# Antibody recognition of a YbjN domain-containing protein

The target was a YbjN domain-containing protein: MTLATDPTERPDGGPRADARPDDPRAAAAAAIEAALAEAEVEYERPRPGAFLVTLPGQRKLKTLVWLDVGEHSLLVKSFFCRRPDENEGGFYRWLLQKNEAAYGMAFSADEVGDVYITGRLPLAAVVPDEVDRLLGCVLTYSDENFNTALELGFASSIRKEWAWREKGGYSLRNLESFRHLVESARDGAAGH

The starting antibody Fv, numbered sequentially along each chain: VH: QVQLVQSGAEVKKPGASVKVSCKASGYTSATPVINWMRQAPGQGLEWMGWIRYLDPSPKYADKFQGRVTFTLDTSISTAYMELSRLRSDDTAVYYCARSRILNLYLKYWGQGTLVTVSS VL: DVVMTQSPLSLPVTLGQPASISCRSSQSLELYSGVHLLHWYLQKPGQSPQLLIYKASKRFSGVPDRFSGSGSGTDFTLKISRVEAEDVGVYYCMQYLEYPPTFGQGTKLEIK

In silico complex, binder last:
């Protein structure tokens, strides 16, 4: 270690991305960096203008958020879950209903039916507080809706996995949130 | 320099309700989460739940579900905890503490509010 | 609920000597590789708790470097390399991986 550094000073004459406020893309990238540092979250910079952010949740343990600074807007994209196994109509309708209250983003489906959370911000709106709000929204929508999505679109797979674990003596701990789903199926079968 | 200042001590009779305030200053985050804990005399810490600014939706510990209500007045940066149907074993120091949606560890704590429930 | 068990519950220490506090959880606190949602707090006499260590090993701003945290999975340790008089109080570990978040029962550190 050689010198105490002022974080606003650079050792060479090259411009910094965060030192050029009239470059909207550089300003947006600097705002994202500031928000991520303040929030103390894990992220990578795969290329200039791109961020891959890892957000821990309670129900969905890992939410990956892709942030891509484009020419005019910031793209936000996060994989939510794969195409549902069943109840596609009810599943996608429920997502559309969730979108009613979503802030600046929406659940979306790609061409194969896989579900993402997607949004765009004009670069002028990309300031640290808005990035913090945006990431908070992505984590909240992803984590809080995950179990309901599984119940609506994957019920049969959950019941099958439960039965397999019971038969094999394996732990049911991470399936406990779905006990009502298994018990309701058994009650219906017993009514013969 | 985030500071959380709580309302003063309260003495209540069994069956009453208490409302504790937690006023924040120095906020820089758009996504604050206000956690509530309590600590009975000589005992450890117990989490009661939280309320967040973003898409406000309080989360209550099961033990307190039905008896506790968290609210937030964002215009004055103040969170509230109301505990009803008080009993003597609710006597404790009640704390608010700040986290954020993106990281839930409790960075800043209020000074605590002693609530004494006695007949 | 995830049970957090601290050891020892009472820790008398001579000034300038090291101290070590153990915290064990009833289930793994690893969220993903290298990240554990285990935090340490100190409650000094007559004060509210204050954050010392977050995510098992990261020192919060302003916390002296004589404090360090380590561990993984279900076993965690808080160490004080040289105890000072201002370190007196009750130390709590806390998990925030599963709801409800839970605390250890506390370790009271005293100067003997």
């Amino acid at each position: 270690m050689t010198l105490a550094t002022d974080p606003t000073e650079r050792p060479d004459g090259g411009p910094r991305a965060d030192a050029r406020p009239d470059d909207p893309r550089a300003a947006a990238a600097a705002a994202i960096e500031a928000a991520l540092a303040e929030a103390e979250v894990e992220y990578e910079r795969p290329r200039p203008g791109a961020f891959l952010v890892t957000l821990p949740g309670q129900r969905k343990l890992k939410t990956l958020v892709w942030l891509d600074v484009g020419e005019h807007s910031l793209l936000v994209k996060s994989f939510f879950c794969r195409r549902p196994d069943e109840n596609e109509g009810g599943f996608y309708r429920w997502l559309l209903q969730k979108n009613e209250a979503a802030y600046g983003m929406a659940f979306s489906a790609d061409e194969v039916g896989d579900v993402y959370i997607t949004g765009r911000l004009p670069l002028a709106a990309v300031v640290p507080d808005e990035v913090d709000r945006l990431l908070g929204c992505v984590l909240t929508y992803s984590d809080e809706n995950f179990n309901t999505a599984l119940e609506l679109g994957f019920a049969s797979s959950i019941r099958k996995e439960w039965a397999w674990r019971e038969k094999g003596g394996y732990s049911l701990r991470n399936l406990e949130s779905f006990r009502h789903l298994v018990e309701s199926a058994r009650d219906g079968a017993a009514g013969h | 320099q985030v500071q959380l200042v709580q309302s003063g001590a309260e003495v209540k009779k069994p069956g009453a309700s208490v409302k504790v305030s937690c006023k924040a200053s120095g906020y820089t985050s758009a996504t604050p989460v206000i956690n509530w804990m309590r600590q009975a005399p000589g005992q450890g810490l117990e989490w009661m739940g939280w309320i967040r600014y973003l898409d406000p939706s309080p989360k209550y510990a099961d033990k307190f579900q039905g008896r506790v209500t968290f609210t937030l007045d964002t215009s004055i940066s103040t969170a509230y905890m109301e505990l009803s149907r008080l009993r003597s074993d609710d006597t404790a120091v009640y704390y608010c503490a700040r986290s954020r949606i993106l990281n839930l560890y409790l960075k800043y704590w209020g000074q605590g509010t002693l609530v004494t429930v006695s007949s | 609920d995830v049970v957090m068990t601290q050891s020892p519950l009472s820790l008398p220490v001579t000034l300038g000597q090291p101290a070590s506090i153990s915290c064990r959880s009833s289930q793994s606190l690893e969220l993903y590789s290298g990240v554990h949602l285990l935090h340490w707090y100190l409650q000094k006499p007559g004060q509210s708790p204050q954050l010392l260590i977050y995510k098992a090993s990261k020192r919060f701003s302003g916390v002296p470097d004589r404090f360090s945290g380590s561990g993984s999975g279900t076993d965690f340790t808080l160490k004080i390399s040289r105890v000072e008089a201002e370190d007196v109080g009750v130390y709590y570990c806390m998990q925030y991986l599963e709801y409800p978040p839970t605390f250890g029962q506390g370790t009271k550190l005293e100067i003997k």

All structures and outcomes described here were predicted by computation, and none was measured.

## Mutant 1

Changing heavy-chain Ser29 to Asn and Arg52 to Gly greatly worsened predicted binding. Ser29 had only grazed target Asp132, whereas Arg52 had formed a salt bridge with target Glu144. Losing that charge pair was a plausible cause, but the changes came together and the mutant could not be placed reliably on the target. The starting design remained the incumbent.

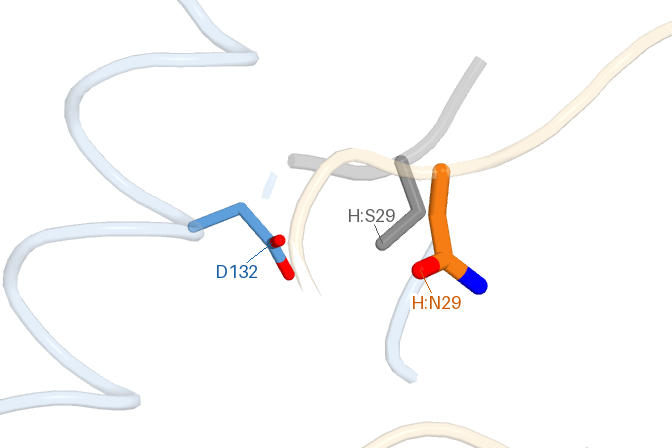
Heavy-chain Ser29 to Asn near target Asp132, with the old side chain gray, the new one orange and the target residue blue. Only one of the repeated predictions is pictured each time, with dashes for its possible hydrogen bonds; the text goes by what most predictions agree on, which may be fewer bonds.

## Mutant 2

Carrying light-chain Tyr96 to Trp, the binder was predicted to attach more firmly and became the incumbent. Both aromatic residues hydrogen-bonded to target Gln58 through their backbone, so the benefit may have been indirect. Heavy-chain Leu104 now rested against target Gln58, and light-chain Tyr32 and Tyr54 reached target Pro56 and Glu40, respectively, although some heavy-chain contacts lapsed.

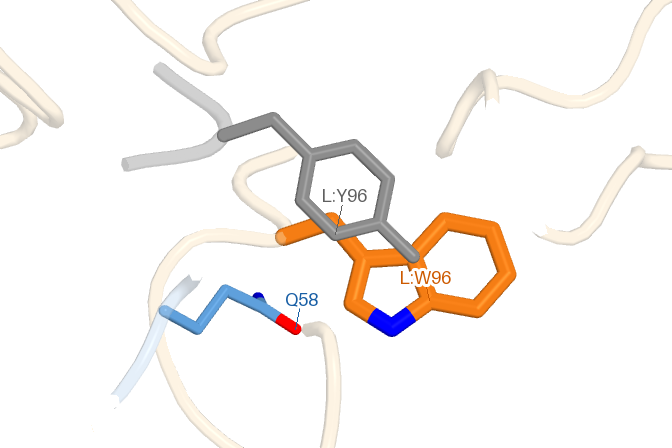
Light-chain Tyr96 to Trp beside target Gln58.

## Mutant 3

The binder with heavy-chain Pro32 to Tyr, Ser57 to Lys and Leu104 to Lys was predicted to outbind the incumbent, and replaced it. Lys57 formed a salt bridge with target Glu144, where serine had made no lasting contact. Lys104 exchanged packing against target Gln58 for a hydrogen bond, while neither residue at position 32 engaged the target. The lysines plausibly suited this acidic, polar surface, though no change was tested alone.

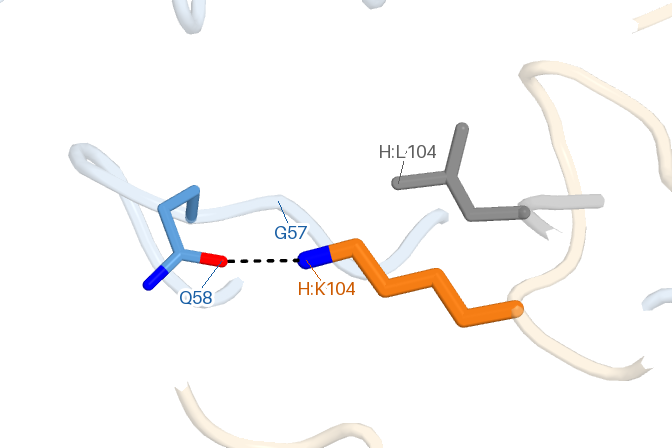
Heavy-chain Leu104 to Lys beside target Gly57 and Gln58.

## Mutant 4

Changing heavy-chain Ala30 to Asp and Leu102 to Phe, with light-chain Tyr99 to Leu, left predicted binding about the same. Asp30 turned packing against target Arg133 into a salt bridge. Phe102 kept leucine's hydrophobic partners, target Val41, Leu55 and Leu135, adding Ala39 and Gly136 but losing Leu139. Light-chain Leu99 still lay against target Gln58. Losses elsewhere, including the heavy-chain Lys57 salt bridge, may have offset any gain, and the incumbent stayed.

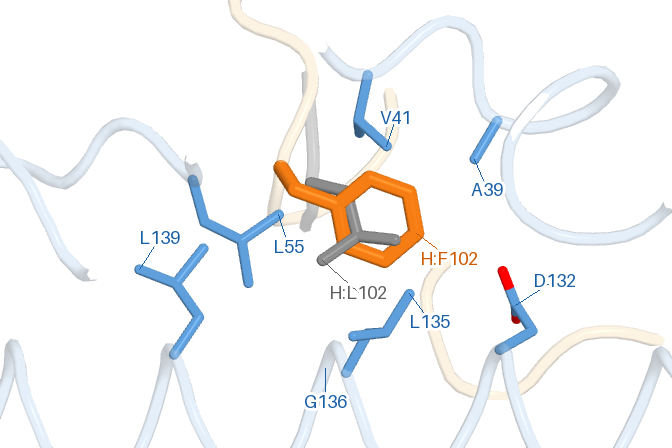
Heavy-chain Leu102 to Phe among target Ala39, Val41, Leu55, Leu135 and their neighbours.

## Mutant 5

Carrying heavy-chain Leu54 to Ile and Leu102 to Tyr, with light-chain Glu98 to Met, the binder was expected to attach about as firmly as the incumbent, which was retained. Tyr102 occupied the same hydrophobic patch and added a hydrogen bond to target Asp132. Ile54 kept target Cys137 but lost Thr140, and the heavy-chain Lys57 salt bridge again disappeared. Light-chain Met98, like glutamate, only brushed target Gln58.

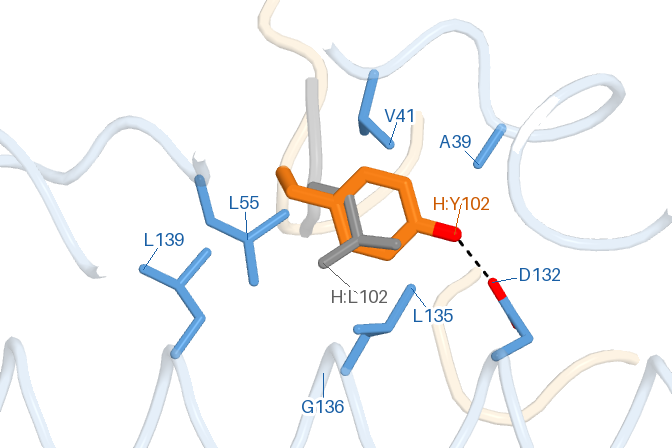
Heavy-chain Leu102 to Tyr among target Val41, Leu55, Asp132, Leu135 and their neighbours.

## Mutant 6

The binder with heavy-chain Thr31 to Glu and light-chain Lys55 to Ser fell far below the incumbent in predicted binding and was discarded. No dependable complex emerged. Thr31 had packed against and hydrogen-bonded to target Asp132, which a glutamate might repel. Lys55 had skirted target Glu40 and Glu42, so both changes made the binder more negative near acidic residues.

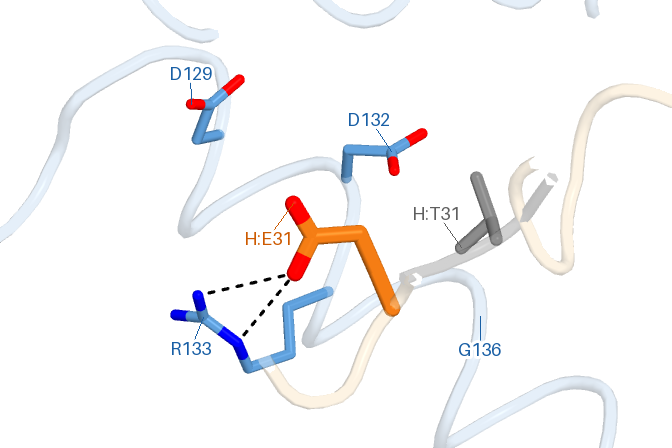
Heavy-chain Thr31 to Glu near target Asp129, Asp132, Arg133 and Gly136.

## Mutant 7

Changing light-chain Glu98 to Gln worsened predicted binding, so the incumbent stood. A marginal contact with target Gln58 vanished, as did the heavy-chain Lys104 hydrogen bond to that residue and some packing on target Ala39 and Val41. The local contacts did not explain these wider losses, and charge alone was a doubtful cause, since methionine had been tolerated here alongside other changes.

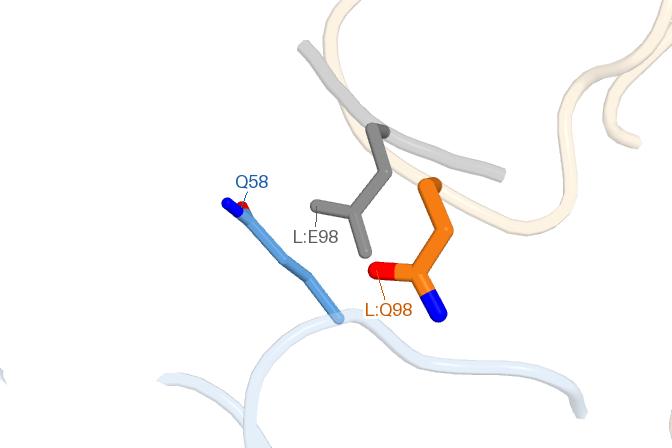
Light-chain Glu98 to Gln near target Gln58.

## Mutant 8

Carrying light-chain Phe60 to Ala and Leu97 to Val, the binder was predicted to hold more firmly and became the incumbent. Ala60 gave up a faint contact with target Glu40, while Val97, like leucine, scarcely met target Gln58. Heavy-chain Lys104 gained a hydrogen bond to the backbone of target Gly57. The smaller side chains may have let the loops settle differently, but their own contacts offered no explanation.

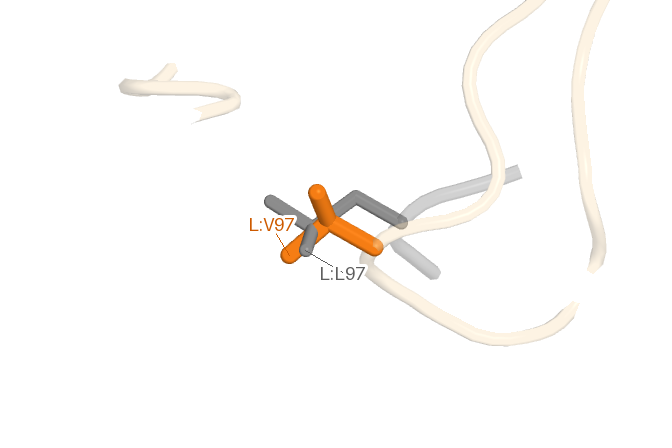
Light-chain Leu97 to Val, with no target residue close enough to draw.

## Mutant 9

The binder with heavy-chain Tyr27 to Phe and Ser29 to Leu, plus light-chain Leu31 to Thr, was predicted to underperform the incumbent severely and was dropped. In the incumbent, Tyr27 and Ser29 hydrogen-bonded to target Asp129 and Asp132, respectively, and light-chain Leu31 lay against target Pro56 and Leu61. Removing hydroxyls beside carboxylates and shrinking a hydrophobic side chain could each have hurt, but the mutant's placement was too uncertain to tell.

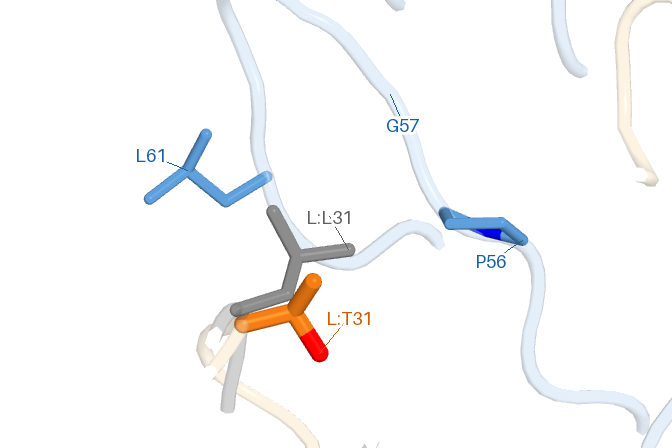
Light-chain Leu31 to Thr, laid onto the earlier design's pose, near target Pro56, Gly57 and Leu61.

## Mutant 10

Changing heavy-chain Lys104 to Tyr made little difference to predicted binding. Lysine had hydrogen-bonded to target Gln58 and the Gly57 backbone. Tyrosine instead bonded to the backbone of target Pro56 and packed against Pro56 and Gln58. This target loop apparently accepted either long hydrogen-bond donor, and the incumbent kept lysine.

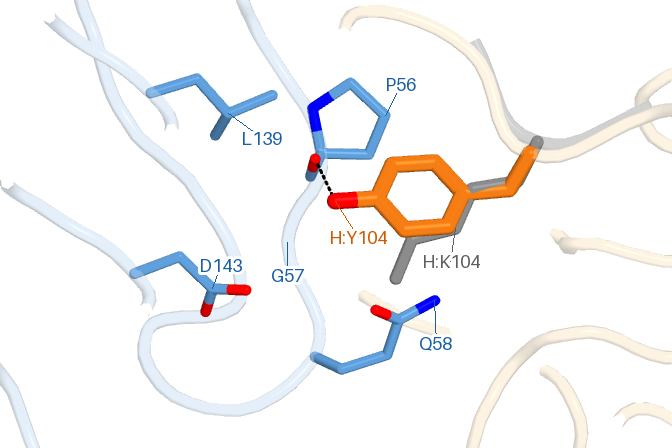
Heavy-chain Lys104 to Tyr near target Pro56, Gly57, Gln58, Leu139 and Asp143.

## Mutant 11

Carrying heavy-chain Arg52 to Lys, the binder was expected to attach with roughly equal firmness. Lysine preserved the salt bridge to target Glu144, suggesting that positive charge mattered more than arginine's shape. Elsewhere, light-chain Lys55 gained a salt bridge to target Glu42, while light-chain Glu98 lost one to target Arg173. The change was not carried forward.

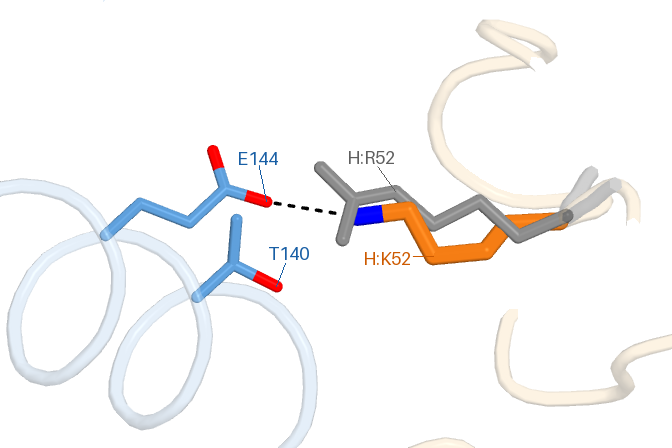
Heavy-chain Arg52 to Lys beside target Thr140 and Glu144.

## Mutant 12

The binder with heavy-chain Pro58 to Thr and Arg100 to Asn surpassed the incumbent in predicted binding and took its place. Arg100 had formed salt bridges with target Glu38 and Asp132 and packed against Ala39, whereas asparagine only grazed that alanine. Heavy-chain position 58 made no stable contact before or after, and heavy-chain Thr31 lost its hydrogen bond to target Asp132. These contacts did not account for the improvement.

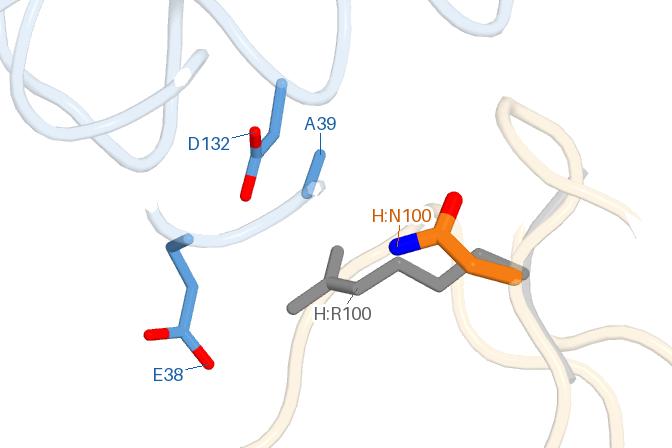
Heavy-chain Arg100 to Asn near target Glu38, Ala39 and Asp132.

## Mutant 13

Changing heavy-chain Thr31 to Met, Arg52 to Tyr and Ile101 to Asp sharply worsened predicted binding and left no trustworthy model of the complex. Methionine added bulk where threonine had met target Asp132, tyrosine removed the charge paired with target Glu144, and aspartate put a carboxylate where isoleucine had covered target Leu139. Any of these could have contributed, and the incumbent remained.

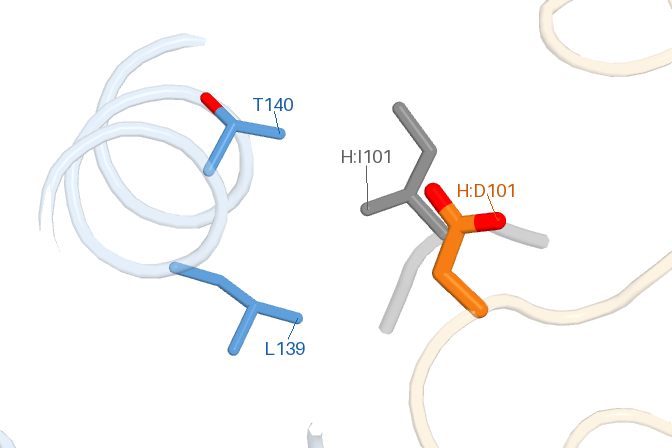
Heavy-chain Ile101 to Asp, laid onto the earlier design's pose, near target Leu139 and Thr140.

## Mutant 14

Carrying light-chain Leu37 to Met and Pro101 to Leu, the binder was predicted to hold about as firmly as the incumbent. Met37 reached target Pro56, which leucine had not, but light-chain Tyr32 lost its packing there, suggesting an even trade. Light-chain position 101 stayed out of regular contact, and neither change was kept.

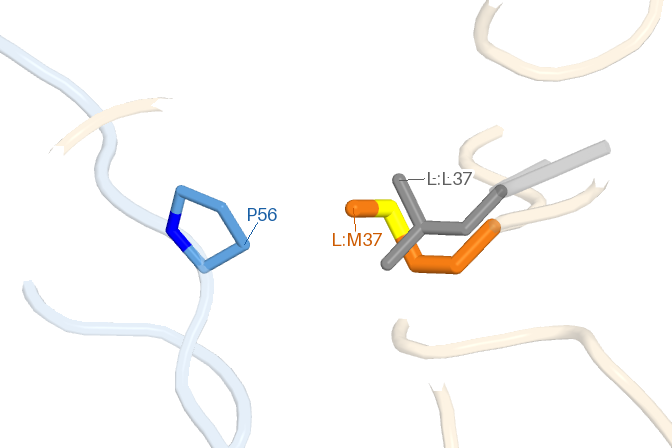
Light-chain Leu37 to Met beside target Pro56.

## Mutant 15

The binder with heavy-chain Ser29 to Met and Leu54 to Glu, plus light-chain Tyr32 to Lys, trailed the incumbent by far in predicted binding and was set aside. It sat differently on the target. Met29 lacked serine's hydrogen bond to target Asp132, and light-chain Lys32 lost tyrosine's packing against target Thr54, Pro56, Leu61 and Lys62. Heavy-chain Leu54 had covered target Gly136, Cys137 and Thr140, whereas glutamate met target Tyr103, Arg133 and Cys137. Its salt bridge to that arginine apparently could not repay the losses.

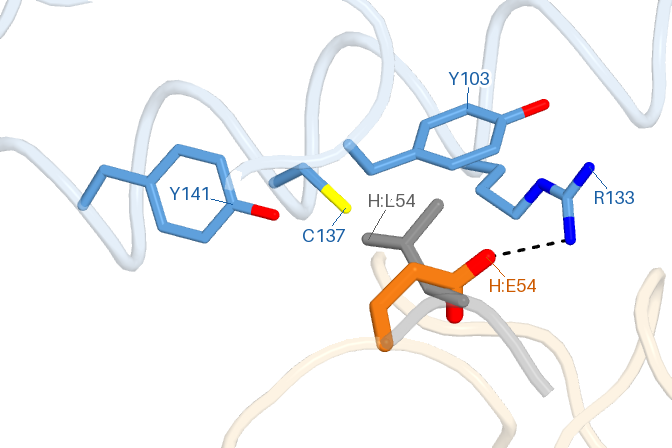
Heavy-chain Leu54 to Glu, with the old binder laid onto the new pose, near target Tyr103, Arg133, Cys137 and Tyr141.

## What the predictions favored

Mutant 12 was the best design overall, with far better predicted binding than the start. It carried heavy-chain Tyr32, Lys57, Thr58, Asn100 and Lys104, and light-chain Ala60, Trp96 and Val97.

Its sequence was: VH: QVQLVQSGAEVKKPGASVKVSCKASGYTSATYVINWMRQAPGQGLEWMGWIRYLDPKTKYADKFQGRVTFTLDTSISTAYMELSRLRSDDTAVYYCARSNILNKYLKYWGQGTLVTVSS VL: DVVMTQSPLSLPVTLGQPASISCRSSQSLELYSGVHLLHWYLQKPGQSPQLLIYKASKRASGVPDRFSGSGSGTDFTLKISRVEAEDVGVYYCMQWVEYPPTFGQGTKLEIK

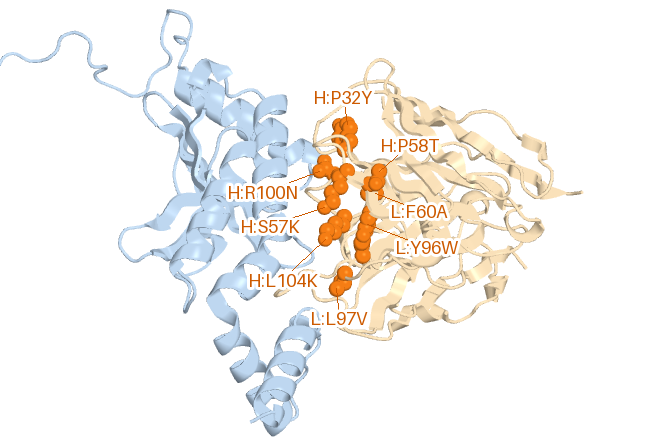
The final complex, with the target pale blue, the binder pale orange and side chains that differ from the start as orange spheres.

The predictions favored hydrophobic packing flanked by partners for the target's acidic residues. Heavy-chain Leu54, Ile101 and Leu102 covered the target helix from Leu135 to Thr140, with position 102 also reaching target Val41 and Leu55 and tolerating aromatic rings in combined mutants. Light-chain Leu31 and Tyr32 supplied aliphatic and aromatic surface around target Pro56 and Leu61, and light-chain Tyr99 met target Gln58.

Around this packing, the favored design placed positive charges at heavy-chain positions 52 and 57 for target Glu144, and hydroxyls at heavy-chain positions 27 and 29 for target Asp129 and Asp132. Heavy-chain Asn103, Tyr105 and Lys107 engaged target Glu40, though they were never varied. Light-chain Glu98, finally paired with target Arg173, was preferred to glutamine.

The predictions argued against acidic residues at heavy-chain positions 31, 54 and 101, larger residues at heavy-chain 29, loss of charge at heavy-chain 52, and threonine or lysine in place of light-chain Leu31 or Tyr32, respectively. Each of these warnings rested on changes made in combination.